Scientist: The surface this nanobody covers is a mostly helical patch, with adjoining loops, on the carrier domain of chalcone synthase cfoA from Aspergillus candidus.

Target sequence: NRHDTLLGLVRDEIAAVLGYQGQDMLPDQRLDDLGFDSFTSVMLTNRLRVLTGLSYLPVTLALDYDTTTALVEYLLPRI

Starting nanobody: QVQLQESGGGLVQAGGSLRLSCATSTHIPSDYVMAWFRQAPGKEREFVAVLVEKFDFIDYANSVKNRFTISRDNAKNTVYLQMNSLKPEDTAVYYCAAASLYAEKPGISGIDNWGQGTQVTVSS

Structure prediction before any mutation:
């Protein structure tokens, strides 16, 4: 289903930003607990913009929606 | 292709101020992420400040909020870090970095250009 597909894709982007495999990551773990800072959050938001084609995503998206689940819930109705 | 050169480091007493400069060899596009990082002895390099001109976005590590200010002067091709109310824990080598927002490699590994670093030492 679309939810599970997007969850997997967003998890992969988060793992890529952090430099380790995303399969060990739980979707409700907070990004800052995983080691994100404002720099990596900006980079993640940009990767999600490319992934989804949504050019209008705010630069603060991954700061404001700080779990995999929260990002998916934001993105899903917009794609 | 773009070269970064930090300057302005030195020895300063606690409570003092320094301004670091990061001169770039050419104009850096507004959709680049400009950042400062620092590395204290025996520690990993850590984020300090970020600026993305295209989005009017600036943010800081919690440890330096309200004491440090990042800015950019496009006429001089320079990024600054104004550091006020310095503390001994701010002692580190400070690095300027630039990364394209569209880099294939995310995070620190996606940074296109690093400067050589400038030492800041804050004495008590």
């Amino acid at each position: 289903n679309r939810h599970d597909t997007l969850l997997g894709l967003v998890r992969d982007e988060i793992a890529a930003v952090l430099g380790y495999q995303g399969q060990d990551m739980l979707p409700d773990q907070r990004l800052d607990d995983l080691g994100f800072d404002s720099f990596t959050s900006v980079m993640l938001t940009n990767r999600l913009r490319v992934l989804t084609g949504l050019s209008y995503l705010p630069v603060t998206l991954a700061l404001d929606y700080d779990t995999t689940t929260a990002l998916v819930e934001y993105l899903l109705p917009r794609i | 292709q773009v070269q970064l050169q930090e300057s302005g480091g030195g020895l300063v007493q606690a409570g003092g101020s320094l301004r670091l400069s990061c001169a770039t060899s050419t104009h850096i596009p507004s959709d680049y992420v400009m950042a400062w990082f620092r590395q204290a002895p025996g520690k990993e390099r850590e984020f300090v400040a970020v600026l993305v001109e295209k989005f009017d976005f600036i943010d800081y590590a919690n440890s330096v909020k309200n004491r440090f200010t990042i800015s950019r002067d496009n006429a001089k091709n320079t990024v600054y870090l104004q550091m006020n109310s310095l503390k001994p824990e701010d002692t580190a080598v400070y690095y300027c970095a630039a990364a394209s927002l569209y880099a294939e490699k995310p995070g620190i590994s996606g940074i296109d250009n690093w400067g050589q670093g400038t030492q800041v030492t804050v004495s008590s």

How do the two meet, numbering each chain sequentially?

Colleague: Every structure and outcome here is a prediction, with no binding measurements behind it. The target's Phe39 lies against the binder's Val33 and Ala35 in CDR1, Phe37 and Phe47 in the framework, and Ile111 in CDR3. CDR2 covers the target's Ser38, Val42, Val59, Thr60 and Leu63, while CDR3 also reaches its Asn46 and Arg47.

Scientist: The starting nanobody is our parent sequence, then. In CDR2, Asp59 rests against the target's Ser38 and hydrogen-bonds to it. What does D59Y do?

Colleague: It is predicted to destabilize the complex, so the parent sequence stays. No reliable binding pose emerges. A compact carboxylate suits a serine partner, and a tyrosine ring is probably too long to preserve that geometry.

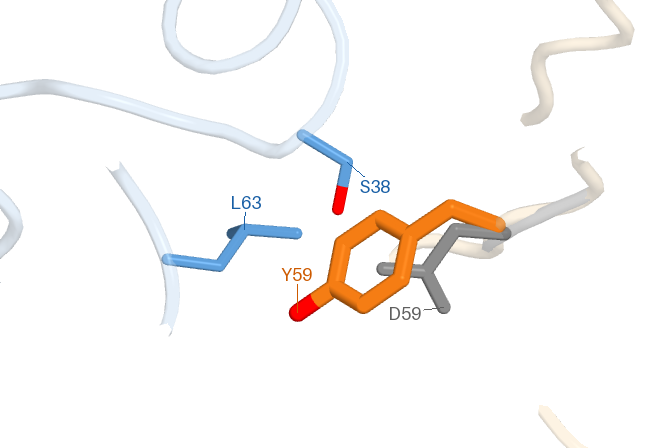
D59Y laid onto the parent's pose near the target's Ser38 and Leu63, with the old side chain gray, the new one orange and target residues blue. Dashes in these pictures mark polar contacts in a single prediction; the text follows the consensus of the predictions, so the two can differ.

Scientist: Tyr102 in CDR3 only grazes the target's Asn46. How does Y102F fare?

Colleague: The mutation is predicted to be neutral and isn't kept. Phenylalanine grazes Asn46 in the same way, which suggests that the tyrosine hydroxyl contributes little.

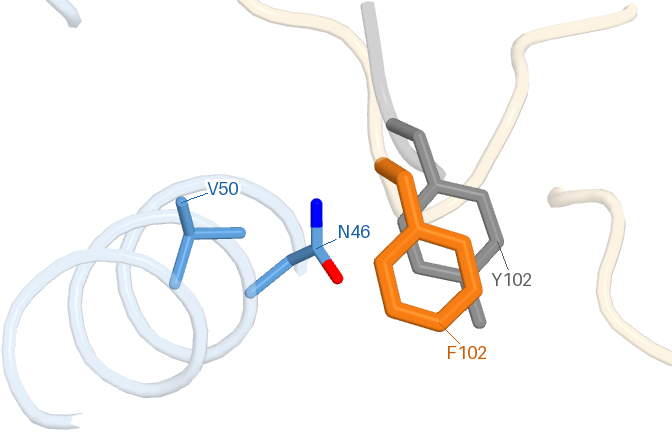
Y102F with the target's Asn46 and Val50.

Scientist: Further along CDR3, Pro106 sits against the target's Arg47. What about P106F?

Colleague: Predicted affinity is about the same, so proline stays. The new ring reaches the target's Met43 as well as Arg47, and the binder's Val50 gains contact with the target's Phe39. Why that extra packing brings no advantage is unclear.

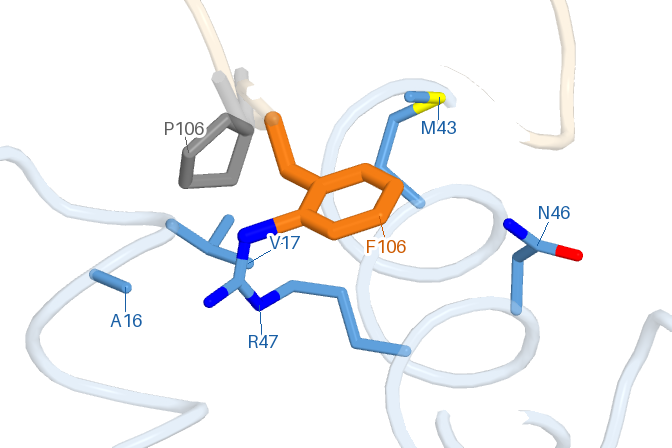
P106F with the target's Ala16, Val17, Met43, Asn46 and Arg47.

Scientist: Ser100, also in CDR3, brushes the target's Met43. And with S100M?

Colleague: That design is predicted to be neutral and is set aside. Methionine only skims the target's Met43 and Asn46, although the backbone of the binder's Tyr102 gains a hydrogen bond to Asn46. The longer side chain apparently finds nowhere to bury itself.

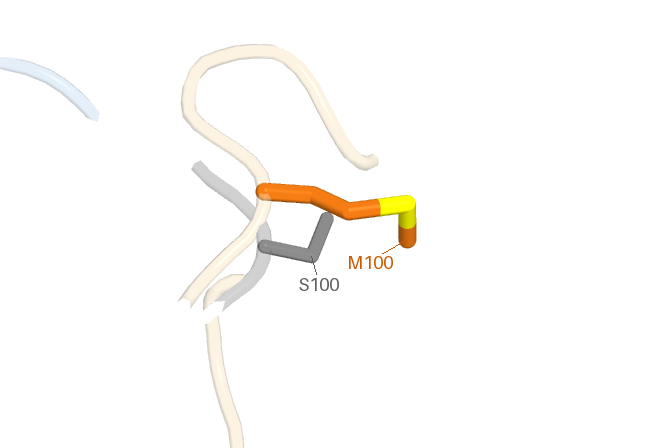
S100M, with no target residue close enough to be drawn.

Scientist: Suppose S100D and P106F come together, replacing the serine near the target's Met43 and the proline against its Arg47?

Colleague: Predicted affinity hardly moves, and neither is retained. Asp100 still just brushes Met43, while Phe106 now lies against the target's Ala16. The binder's Val50 again meets the target's Phe39. The ring's change of partners suggests that it has no single well-fitting site.

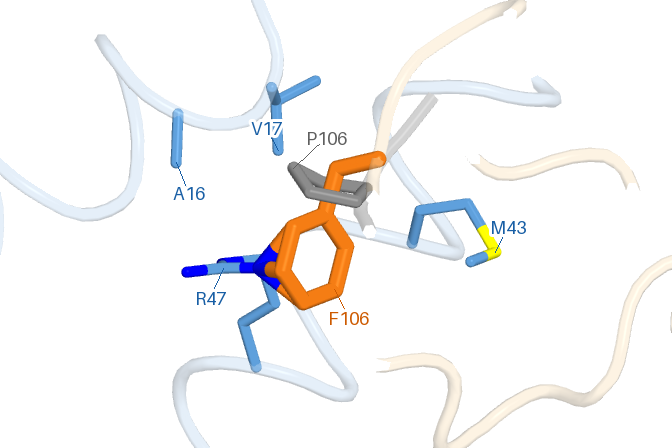
P106F in the double mutant, with the target's Ala16, Val17, Met43 and Arg47.

Scientist: Ile111 in CDR3 is among the residues surrounding the target's Phe39. What happens with I111P?

Colleague: This is predicted to stabilize the complex, and the design becomes the parent sequence. Proline keeps the Phe39 contact, and the binder's Val50 and Ala99 join in, while its Pro106 leaves the target's Arg47. Proline restricts the backbone and offers a compact nonpolar ring, so it may help the loop close around Phe39.

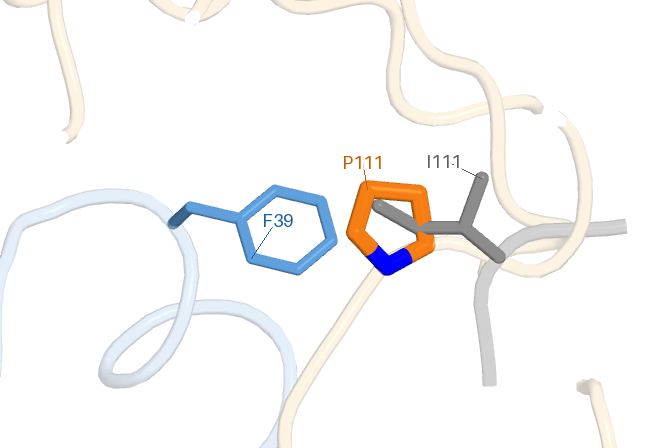
I111P with the target's Phe39.

Scientist: On that background, Ser100 still lightly touches the target's Met43. What does S100G give?

Colleague: No real change in predicted affinity, so serine remains. Glycine is marginally in touch with the target's Met43 and Asn46. The binder's Val33 gains the target's Val42 and Met43, and its Tyr102 gains the target's Val50. With methionine, aspartate and glycine all tolerated, the side chain at 100 seems to matter little.

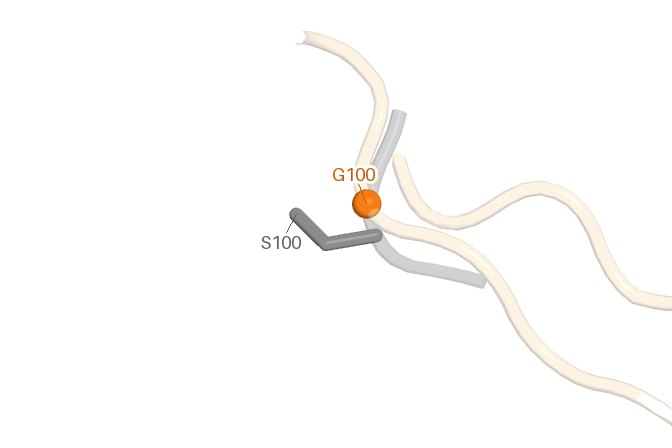
S100G, with no target residue close enough to be drawn.

Scientist: Phe57 in CDR2 lies across the target's Val42, Val59, Thr60 and Leu63. How does F57E compare?

Colleague: It is predicted to be strongly deleterious and is dropped. The binder no longer has a dependable modelled pose. That patch is largely nonpolar, so glutamate probably both forfeits the ring's packing and puts a charge where shedding water is costly.

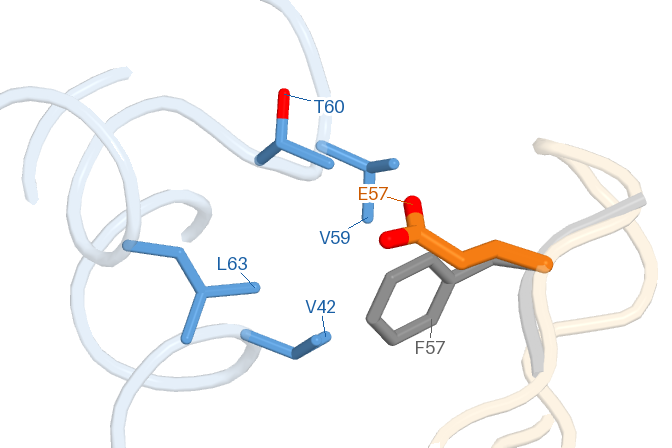
F57E laid onto the parent's pose, with the target's Val42, Val59, Thr60 and Leu63.

Scientist: Ser109 in CDR3 skirts the target's Ala16, Val17, Leu18 and Gly19. What is the effect of S109A?

Colleague: The predicted effect is neutral, leaving the parent sequence as it is. Alanine settles against Val17, a reasonable nonpolar match, but perhaps too small and peripheral to count.

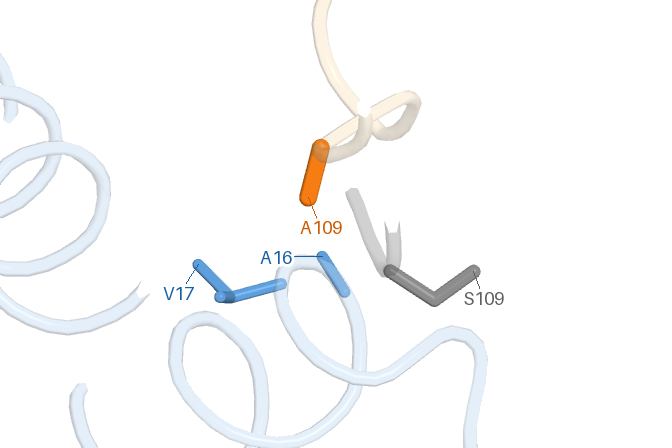
S109A with the target's Ala16 and Val17, the old binder laid onto the new pose.

Scientist: Its neighbor Ile108 has only glancing contact with the target's Ala16 and Arg47. What if I108Q is paired with S109V?

Colleague: The pair leaves predicted affinity essentially unchanged and isn't carried forward. Gln108 makes a backbone hydrogen bond to Arg47, and Val109 nestles against the target's Ala16 and Val17. These contacts may be too exposed to improve on contact with water.

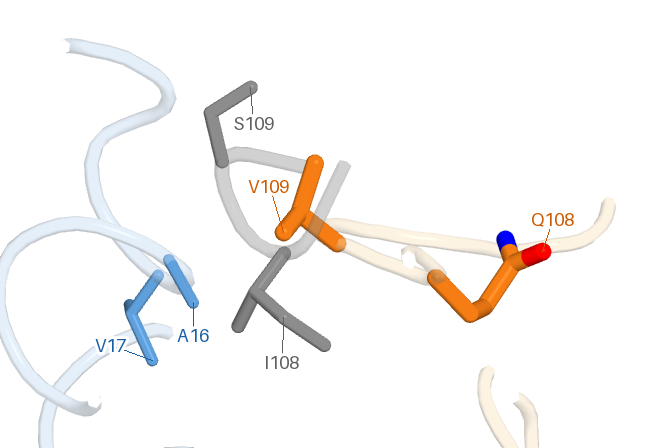
I108Q and S109V with the target's Ala16 and Val17, the old binder laid onto the new pose.

Scientist: And I108D alone, replacing that same isoleucine near the target's Ala16 and Arg47?

Colleague: Also predicted to be neutral, so isoleucine stays. Aspartate merely brushes Ala16 and forms no salt bridge with Arg47. An opposite charge nearby evidently doesn't guarantee a pairing.

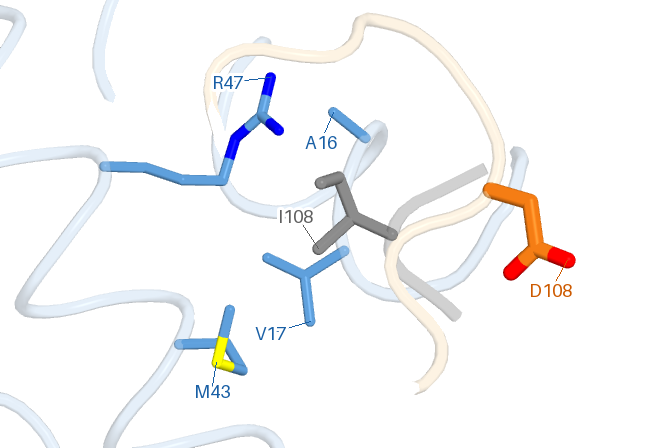
I108D with the target's Ala16, Val17, Met43 and Arg47.

Scientist: In the current parent sequence, Tyr102 presses against the target's Asn46. What comes of Y102N?

Colleague: Predicted affinity is higher, and Asn102 joins Pro111 in the parent sequence. Asparagine only grazes Asn46, and the binder's Val50 loses contact with the target's Ser38, so the contacts don't explain the gain. Since phenylalanine was neutral earlier, a smaller polar residue may simply suit this polar spot better than a ring.

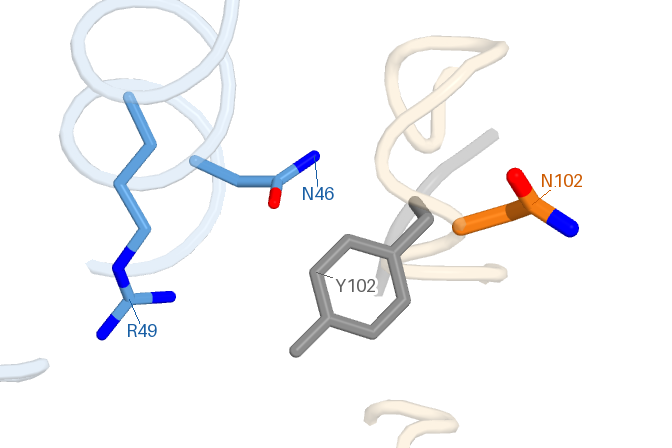
Y102N with the target's Asn46 and Arg49.

Scientist: Back in CDR2, Asp59 still touches and hydrogen-bonds to the target's Ser38. What about D59W?

Colleague: That is predicted to destabilize the complex severely, and aspartate is retained. As with tyrosine, no trustworthy pose is found. Both results fit a need for a small hydrogen-bonding partner at Ser38, though they can't separate the lost bond or charge from the added bulk.

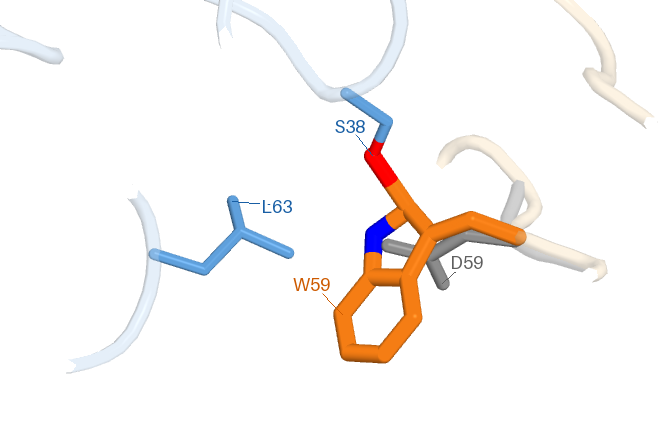
D59W with the target's Ser38 and Leu63.

Scientist: In CDR3, Ala99 contacts the target's Phe39 and Met43, and Leu101 contacts its Met43 and Asn46. How do A99V and L101S do together?

Colleague: They are predicted to be beneficial, and both enter the parent sequence. Val99 keeps Phe39 and Met43, while Ser101 just skims Asn46. The pose shifts, bringing the binder's Val33 onto the target's Val42, its Val50 back onto Ser38 and its Ala103 onto Arg47. Valine may fill the nonpolar space better while serine makes room for the shift, but neither can be credited separately.

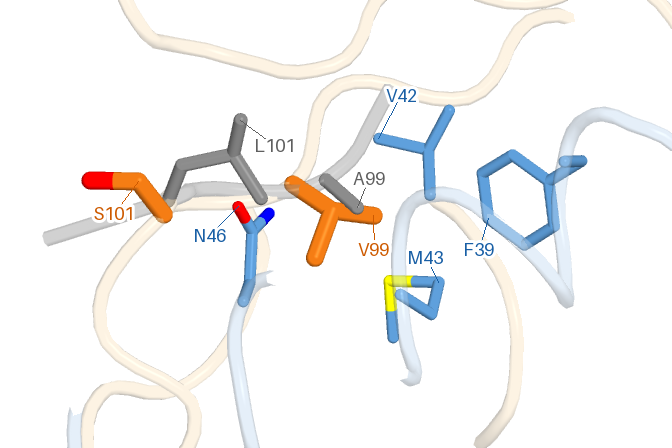
A99V and L101S with the target's Phe39, Val42, Met43 and Asn46.

Scientist: Asn102 now lies just within reach of the target's Val50, and Pro111 rests on its Phe39. What do N102P and P111A do as a pair?

Colleague: Predicted affinity is much lower, so both are discarded. Pro102 sits against the target's Asn46 and Val50, but Ala111 has no lasting target contact. The binder's Val50 also loses Phe39, and its Ala103 loses Arg47. A loosened grip on Phe39 is a plausible cause, although proline at 102 could also distort the loop.

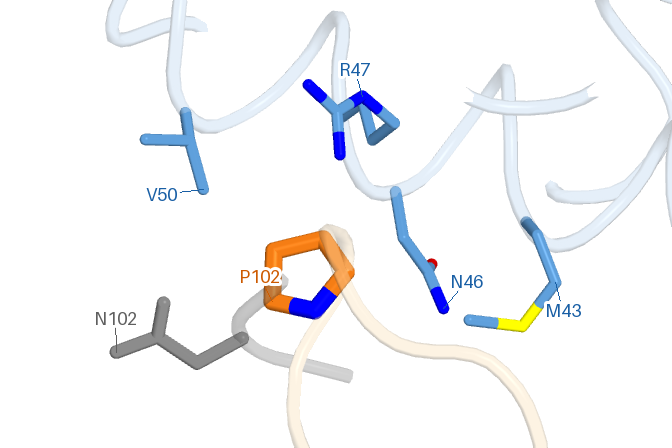
N102P in the double mutant, with the target's Met43, Asn46, Arg47 and Val50.

Scientist: Glu104 in CDR3 makes only faint contact with the target's Val50. What follows from E104L?

Colleague: The mutation is predicted to destabilize the complex greatly, so glutamate stays. Leucine does lie against that valine, and it makes a backbone hydrogen bond to the target's Arg47. But the binder's Ala103 leaves Arg47, and its Pro111 leaves the target's Phe39, which its Ile108 now touches. The local gain seems to come with an unfavorable rearrangement of CDR3. Losing a negative charge near the target's arginines might also contribute.

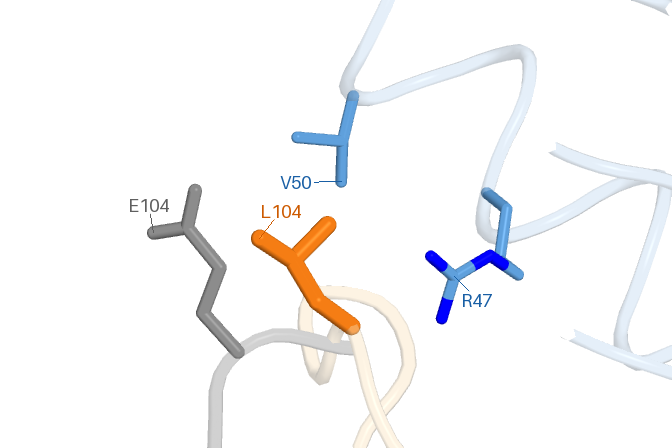
E104L with the target's Arg47 and Val50.

Scientist: Phe55 in CDR2 leans on the target's Arg49 and Val59. How does F55W turn out?

Colleague: It is predicted to be neutral and isn't adopted. Tryptophan keeps both contacts and adds the target's Pro58. There appears to be room for a larger ring, but phenylalanine may already cover the useful surface.

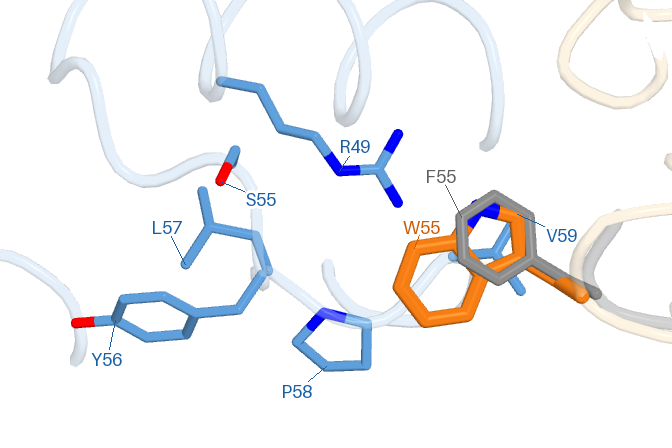
F55W with the target's Arg49, Ser55, Tyr56, Leu57, Pro58 and Val59.

Scientist: Which design is best overall?

Colleague: The one carrying A99V, L101S, Y102N and I111P, all in CDR3. Its predicted affinity is far higher than the starting nanobody's, and its interface is modelled with confidence.

Final sequence: QVQLQESGGGLVQAGGSLRLSCATSTHIPSDYVMAWFRQAPGKEREFVAVLVEKFDFIDYANSVKNRFTISRDNAKNTVYLQMNSLKPEDTAVYYCAAVSSNAEKPGISGPDNWGQGTQVTVSS

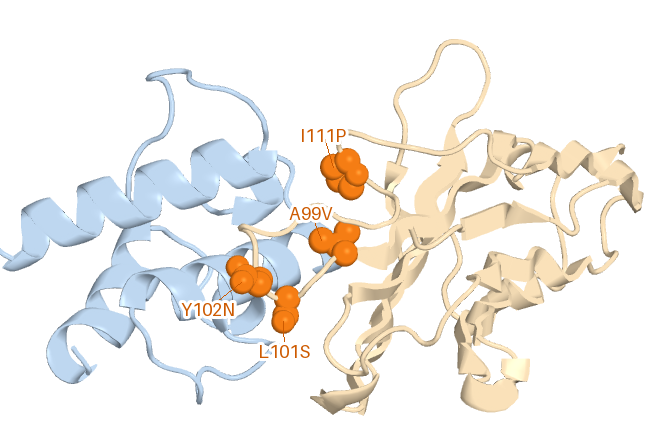
The whole final complex, with the target pale blue, the binder pale orange and the side chains that differ from the start as orange spheres.

Scientist: So what does this target want from a binder?

Colleague: The predictions favor a nonpolar enclosure for the target's Phe39, built from the binder's Val33, Ala35, Phe37, Phe47, Val50, Val99 and Pro111. In CDR2, they favor aspartate at 59 to hydrogen-bond with the target's Ser38, and phenylalanine at 57 over the target's Val42, Val59, Thr60 and Leu63. Either phenylalanine or tryptophan serves at binder position 55.

In CDR3, they favor small polar residues at 101 and 102, near the target's Asn46, with Ser101 supported only alongside Val99. Glu104 is best retained, while positions 100, 106, 108 and 109 tolerate the changes tried without gaining from them. The predictions argue against bulky aromatics at binder position 59, a negative charge at 57, and new peripheral contacts that come at the cost of Pro111's hold on the target's Phe39.